Mutating a nanobody against a Bacteroidales AAA family ATPase

Target, an AAA family ATPase from Bacteroidales, possibly a single domain: MGFYTKVEYHTNEGRIDLVLQTDQYIYIMEFKLNGTAEEALQQIKEKHYALPFEADSRKLLRIGINFSSKTRNIEKWLAED

Starting nanobody, numbered sequentially along the chain: QVQLVESGGGLVQPGGSLRLSCAASGFTSRLSTMGWFRQDPGKEREFVAALLVIAGLTAYADSVKGRFTISRDNAKNTLYLQMNNPKPEDTAVYYCARADRSSGGRTPSDYDYWGQGTQVTVSS

Co-folded model of the target and the binder:
Amino acid sequence: MGFYTKVEYHTNEGRIDLVLQTDQYIYIMEFKLNGTAEEALQQIKEKHYALPFEADSRKLLRIGINFSSKTRNIEKWLAED
Amino acid sequence: QVQLVESGGGLVQPGGSLRLSCAASGFTSRLSTMGWFRQDPGKEREFVAALLVIAGLTAYADSVKGRFTISRDNAKNTLYLQMNNPKPEDTAVYYCARADRSSGGRTPSDYDYWGQGTQVTVSS
């Protein structure tokens, strides 16, 4: 099993919060604090964070994640492939 | 036809352990969230844990963090809740839930499908 994590992955459109890569998947993750998972997911799409991986044969997942400072935990996520 | 069937409930002593299972069948989408909720009579369902199936991302209620573990057997399409060190306050009917739109949250309205529930009783 192999994977790598890249915090603050830089692109021409900005910085991705987290990229996790496995043998089968590329996960592009954005986090919001006390925001919405929809906002996080929309940022991935609007900033074209998937473009660096367009020639990659692995499956790509976009995951928008909203944290709550009240619960100190994930409140919601939305994922798209 | 889509179906979620919970099993593994029963009586457990405080400090012991119990594992709940949820067999899922008839679902065609692999991009999904599965979760566990629990309910006392006359109350709303309370979030316990959720798992984004393909990514392995998890979330837990504060009251169970460090004691309960959500996991999935990919080969059997079965979701588990491992309940370690249960307390009398964990007594409830436990429900398995699934959201096919790949959303995961702490609110029952985030989930599209539900099992029938399994009773867990932690003796006092």

None of these binders has been made or assayed, and all structures and effects on binding are predictions.

1. Q: What do p.Leu52Trp and p.Ile54Leu do in CDR2? A: Predicted affinity falls, so the starting nanobody remains the working design. Leu52 lay against target Ile63, Trp77 and Ala79, and Ile54 against target Tyr25. Tryptophan may be too bulky here, but the variant cannot be placed reliably enough to tell.

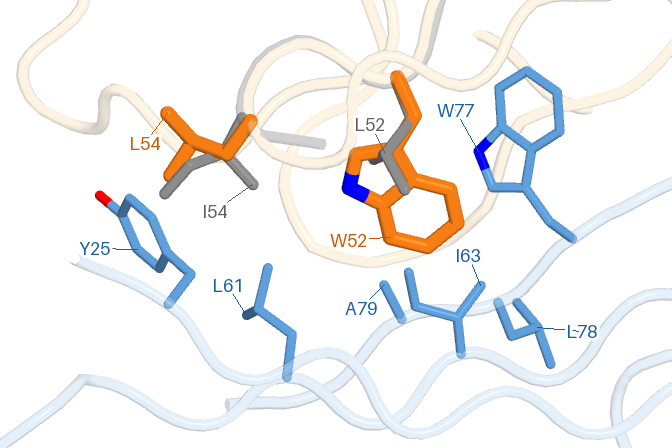
p.Leu52Trp and p.Ile54Leu, overlaid on the earlier pose near target Tyr25, Ile63 and Trp77, with old side chains gray, new ones orange and target residues blue. Each close-up shows one of several predicted models, with close polar atoms joined by dashes; a bond that most other predictions lack is treated as absent in the text.

2. Q: How do p.Leu31Phe in CDR1 and p.Ser103Arg in CDR3 fare? A: They are predicted to impair binding and are dropped. Leu31 reached target Leu61, Ala79 and Asp81, whereas phenylalanine meets only Leu61. Arg103, like serine, just grazes the target, and binder Asp110 loses its salt bridge to target Lys76.

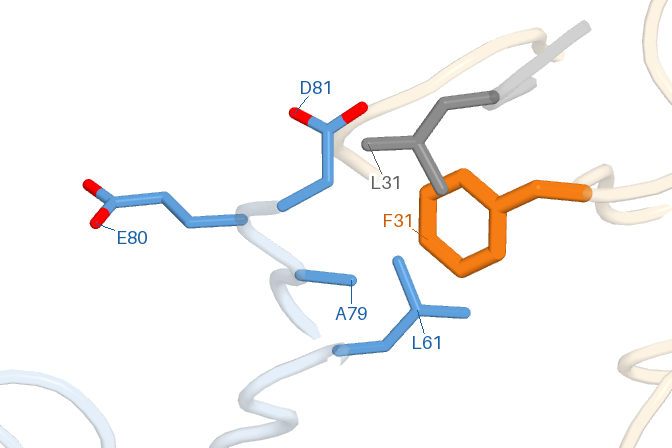
p.Leu31Phe beside target Leu61, Ala79 and Asp81.

3. Q: What follows from p.Leu57Ile in CDR2 and p.Ser102Gly in CDR3? A: Predicted affinity rises, and both enter the working design. Residue 57 stays on target Trp77 while trading Ile65 and Ile74 for Ile63. Gly102 gives up serine's packing on target Ala79 but keeps the backbone hydrogen bond. The contacts offer no clear reason for the gain.

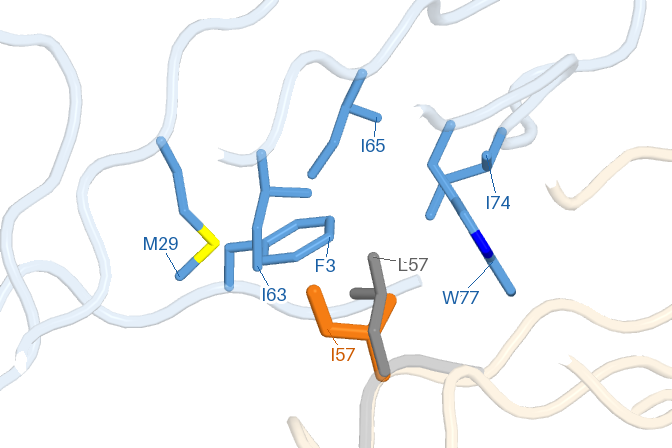
p.Leu57Ile among target Ile63, Ile65, Ile74 and Trp77.

4. Q: What about p.Ile57Tyr with the CDR3 mutations p.Ser103Lys and p.Arg106Gly? A: Predicted affinity holds steady, and none is kept. Tyr57 exchanges target Ile63 for Met29 and Ile65, Lys103 reaches target Leu78, and Gly106 replaces packing on target Glu75 with backbone bonds to Ile74 and Glu75. Packing lost by binder Leu31 and Leu52 may offset these gains.

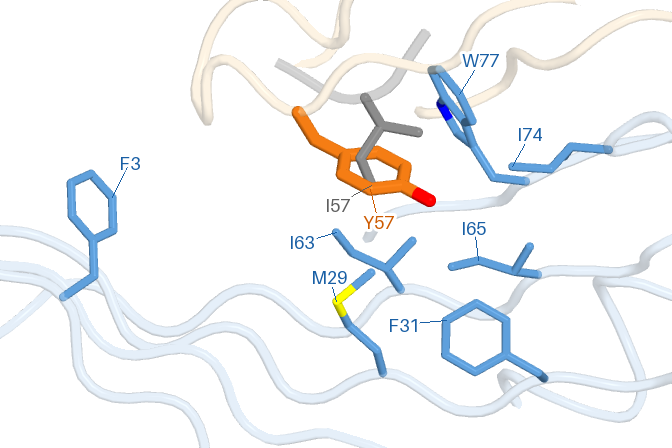
p.Ile57Tyr near target Met29, Ile65 and Trp77.

5. Q: What happens with p.Ile57Thr and, in CDR3, p.Gly105Leu? A: The pair is predicted to impair binding and is discarded. The pose shifts, with Thr57 leaving target Ile63 and Trp77 for Ile74, and Leu105 settling on target Ile74 and Glu75, where glycine made little contact. Smaller, polar threonine may cover this hydrophobic surface poorly, or leucine may displace the binder.

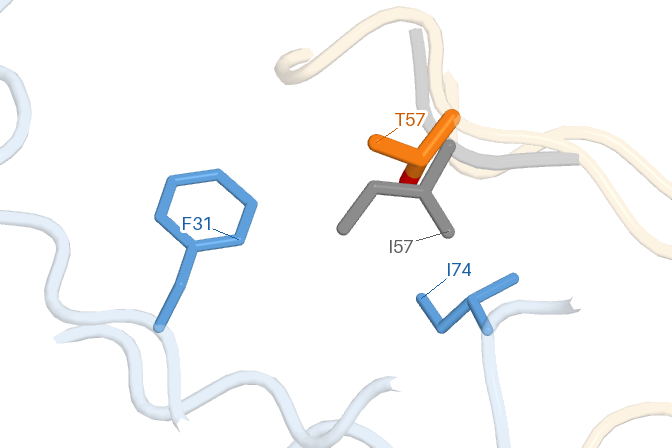
p.Ile57Thr near target Phe31 and Ile74, with the old binder overlaid on the new pose.

6. Q: What comes of p.Arg30Asp in CDR1 with p.Ser103Val and p.Arg106Asn in CDR3? A: This step is predicted to improve binding, and all three join the working design. Arg30 sat near the like charge of target Lys59, while aspartate forms a salt bridge with it. Val103 rests on target Lys76 and Leu78, and Asn106 pairs backbones with target Glu75, where arginine packed. Binder Lys65 also engages target Arg72 and Asn73. Any of these could contribute.

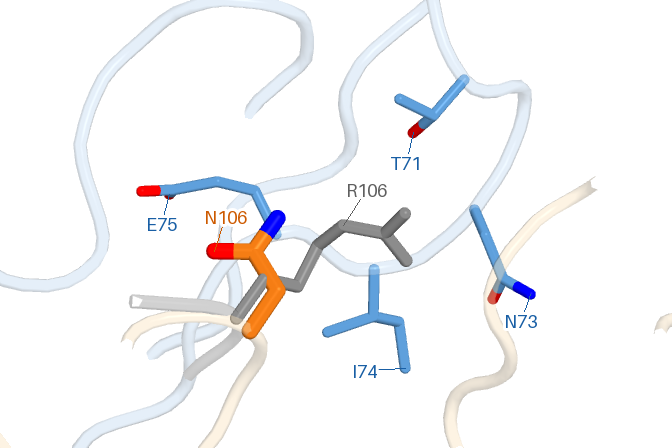
p.Arg106Asn beside target Asn73, Ile74 and Glu75.

7. Q: How do p.Asp30Trp and p.Val103Ile compare? A: Predicted affinity is about the same, so the working design stands. Trp30 forfeits the salt bridge but spreads over target Tyr25, Lys59, Leu61 and Asp81, hydrogen bonding to the last, which plausibly compensates. Ile103 repeats valine's contacts.

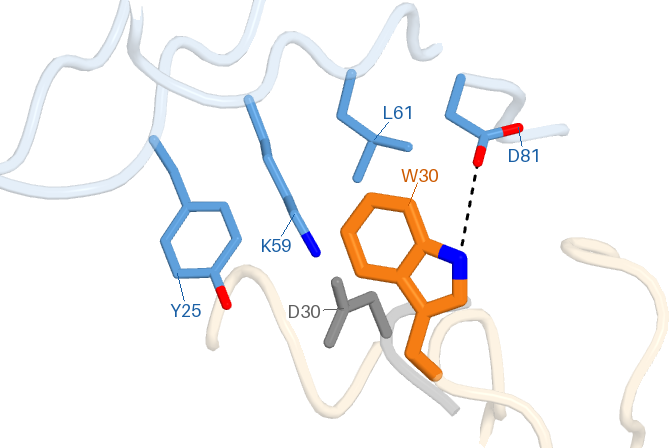
p.Asp30Trp against target Tyr25, Lys59, Leu61 and Asp81.

8. Q: What is the effect of p.Gly102Ser and p.Gly104Ile in CDR3? A: Predicted affinity falls sharply, and both glycines stay. They made backbone hydrogen bonds to target Ala79 and Trp77, respectively. Side chains might hinder that pairing along the target strand, though the variant's placement is too uncertain to show it.

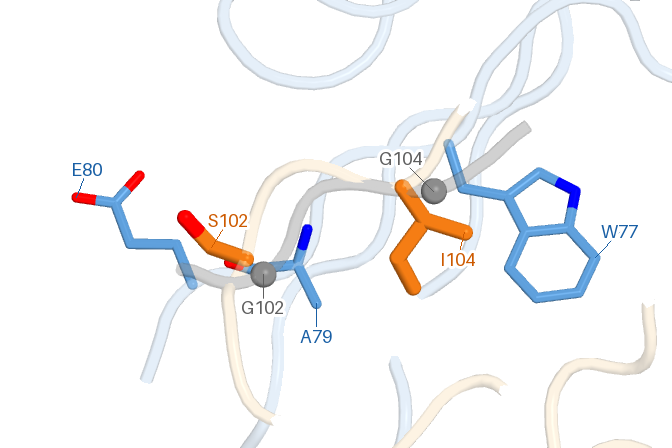
p.Gly102Ser and p.Gly104Ile near target Trp77, Ala79 and Glu80.

9. Q: Where do p.Asp30Ser, p.Ile54Leu and p.Gly104Asn lead? A: They are predicted to impair binding and are set aside. Ser30 loses the salt bridge to target Lys59 with nothing in exchange. Leu54 keeps target Tyr25 but sheds isoleucine's packing on Tyr27 and Leu61. Asn104 adds packing on target Lys76 and Trp77, yet the glycine's backbone pairing is altered and binder Thr33 loses its hydrogen bond to Trp77.

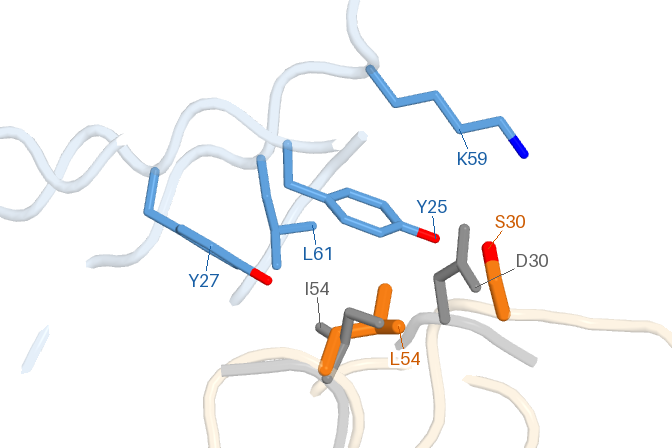
p.Ile54Leu and p.Asp30Ser near target Tyr25, Tyr27, Lys59 and Leu61.

10. Q: What do p.Thr58His in CDR2 and p.Arg101Gly in CDR3 bring? A: Predicted affinity hardly moves, and neither is adopted. Before and after, residue 58 only brushes target Ile74 and Trp77, and residue 101 target Ala79, so both seem peripheral.

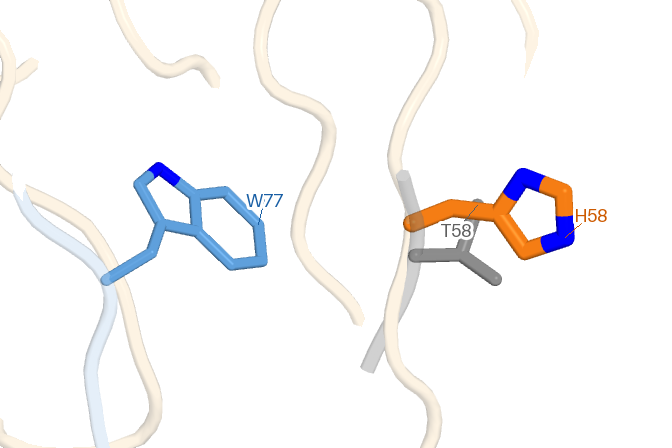
p.Thr58His near target Trp77.

11. Q: And p.Asp30Arg with p.Ile54Val? A: Predicted affinity stays level, leaving the working design as it is. Arg30 again approaches the positive target Lys59, but now forms a salt bridge with Asp81 and lies on Tyr25 and Leu61. That may balance the lost Lys59 bridge and the shorter reach of Val54, which retains only target Tyr25.

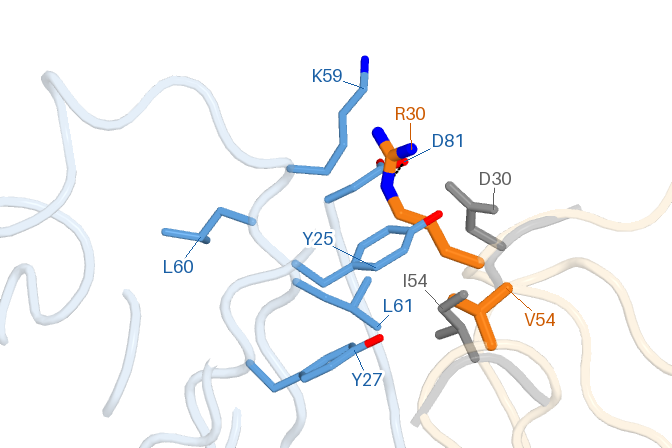
p.Asp30Arg and p.Ile54Val near target Tyr25, Tyr27, Lys59 and Asp81.

12. Q: How does the binder respond to p.Leu52Phe and p.Gly102Asp? A: These are predicted to impair binding severely, and both are rejected. Phe52 keeps target Trp77 but loses Ile63, while Asp102 preserves the backbone bond to target Ala79. Binder Ile57 also leaves Trp77, and the salt bridge of binder Asp30 breaks, suggesting a disturbance beyond the mutated sites.

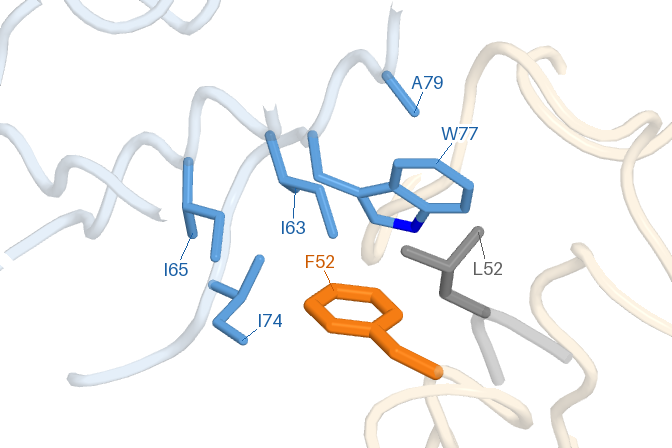
p.Leu52Phe among target Ile63, Trp77 and Ala79.

13. Q: What if p.Asp30Arg, p.Gly102Ser and p.Asn106Arg restore three starting residues? A: Predicted affinity falls steeply, so the step is abandoned. This time Arg30 merely skims target Tyr25 and makes no salt bridge. Ser102 adds packing on target Ala79, and Arg106 swaps backbone pairing with target Glu75 for a salt bridge. Since Arg30 was tolerated in step 11, suspicion falls on the CDR3 changes.

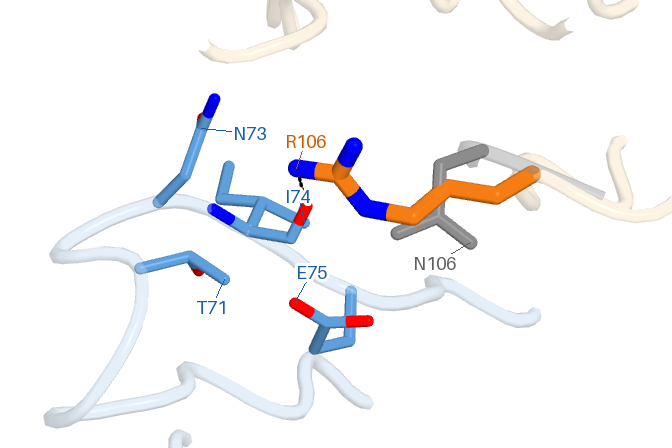
p.Asn106Arg beside target Ile74 and Glu75.

14. Q: What results from p.Ile54Thr, p.Ile57Leu and p.Val103Leu? A: Predicted affinity is essentially unchanged, and none is carried forward. Thr54 packs less widely but retains target Tyr25 and the backbone bond to Tyr27. Leu57 moves from target Met29 and Ile63 to Ile65 and Ile74, still touching Trp77. Leu103 keeps target Leu78 but not Lys76. These sites appear to allow some variation.

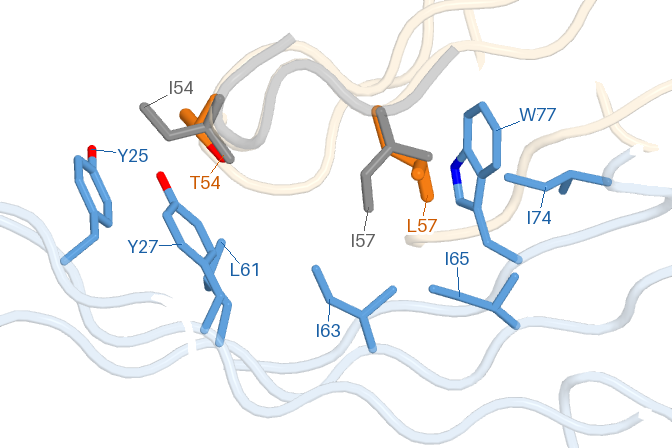
p.Ile57Leu and p.Ile54Thr near target Tyr25, Tyr27, Ile65 and Trp77.

15. Q: What do p.Thr33Ser in CDR1 and p.Ala99Ser in CDR3 do? A: Predicted affinity rises, and the working design takes both. Ser33 packs against and hydrogen bonds to target Trp77 just as threonine did, and residue 99 has no stable target contact in either form. Binder Val103 even loses target Leu78, so the contacts leave the gain unexplained.

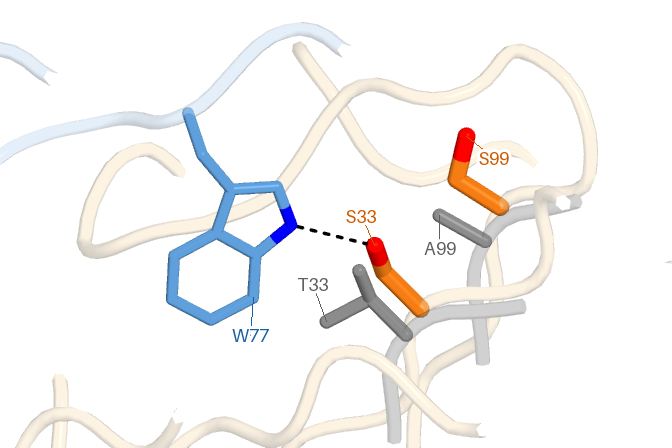
p.Thr33Ser and p.Ala99Ser, shown with target Trp77.

16. Q: How do p.Val103Gln, p.Gly104Tyr and p.Asn106Lys play out in CDR3? A: They are predicted to impair binding greatly and are not kept. Gln103 adds target Leu78, and Tyr104 stretches across target Ile74 to Trp77 while keeping its backbone bond. Lys106, however, loses asparagine's pairing with target Glu75. The large ring may crowd the loop away from that part of the strand.

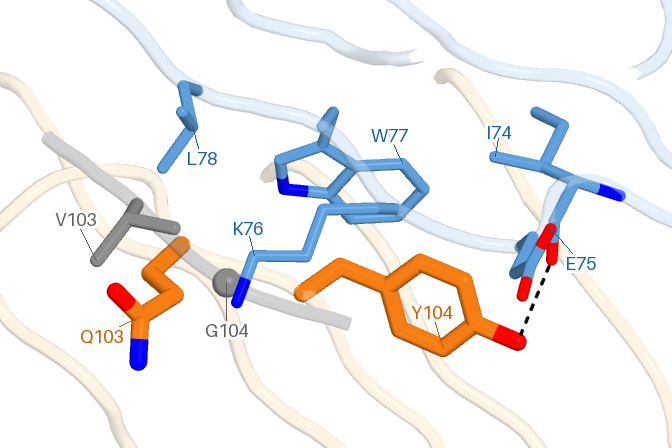
p.Gly104Tyr and p.Val103Gln along target Ile74 to Leu78.

The best design overall comes from step 15 and carries p.Arg30Asp, p.Thr33Ser, p.Leu57Ile, p.Ala99Ser, p.Ser102Gly, p.Ser103Val and p.Arg106Asn. Its predicted binding is far better than the starting nanobody's, with moderate confidence in the modelled interface.

Final sequence: QVQLVESGGGLVQPGGSLRLSCAASGFTSDLSSMGWFRQDPGKEREFVAALLVIAGITAYADSVKGRFTISRDNAKNTLYLQMNNPKPEDTAVYYCARSDRGVGGNTPSDYDYWGQGTQVTVSS

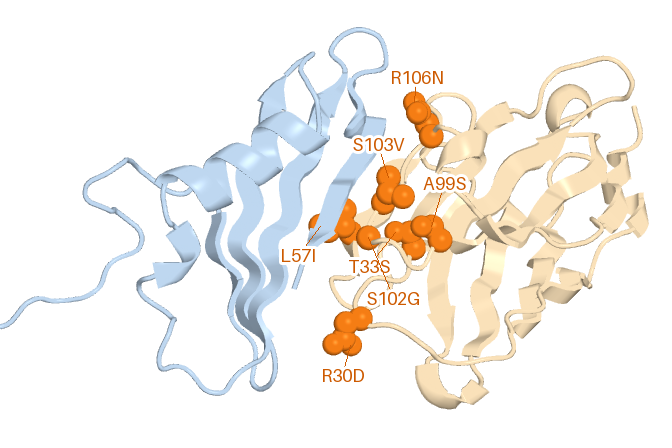
The final complex, with the target pale blue, the binder pale orange and side chains that differ from the start as orange spheres.

What does this target want from a binder? The predictions favor a CDR3 that pairs backbones with target Glu75, Trp77 and Ala79, through Asn106, Gly104 and Gly102. Binder Val103 and Asp110 supply packing and a salt bridge at target Lys76.

Around target Trp77 and Ile63, they favor aliphatic side chains at binder positions 52 and 57, though 57 also tolerates tyrosine, and a small hydroxyl-bearing residue at 33. Binder Leu31 covers target Ala79 to Asp81, and binder position 54 accepts isoleucine, valine or threonine against target Tyr25. Binder position 30 suits aspartate facing target Lys59, or a long side chain that reaches Asp81.

The predictions disfavor aromatics at binder positions 31 and 52, replacing the glycines at 102, 104 and 105, and trading Asn106 for a long basic residue. Because every step combined mutations, these single-position preferences remain inferences.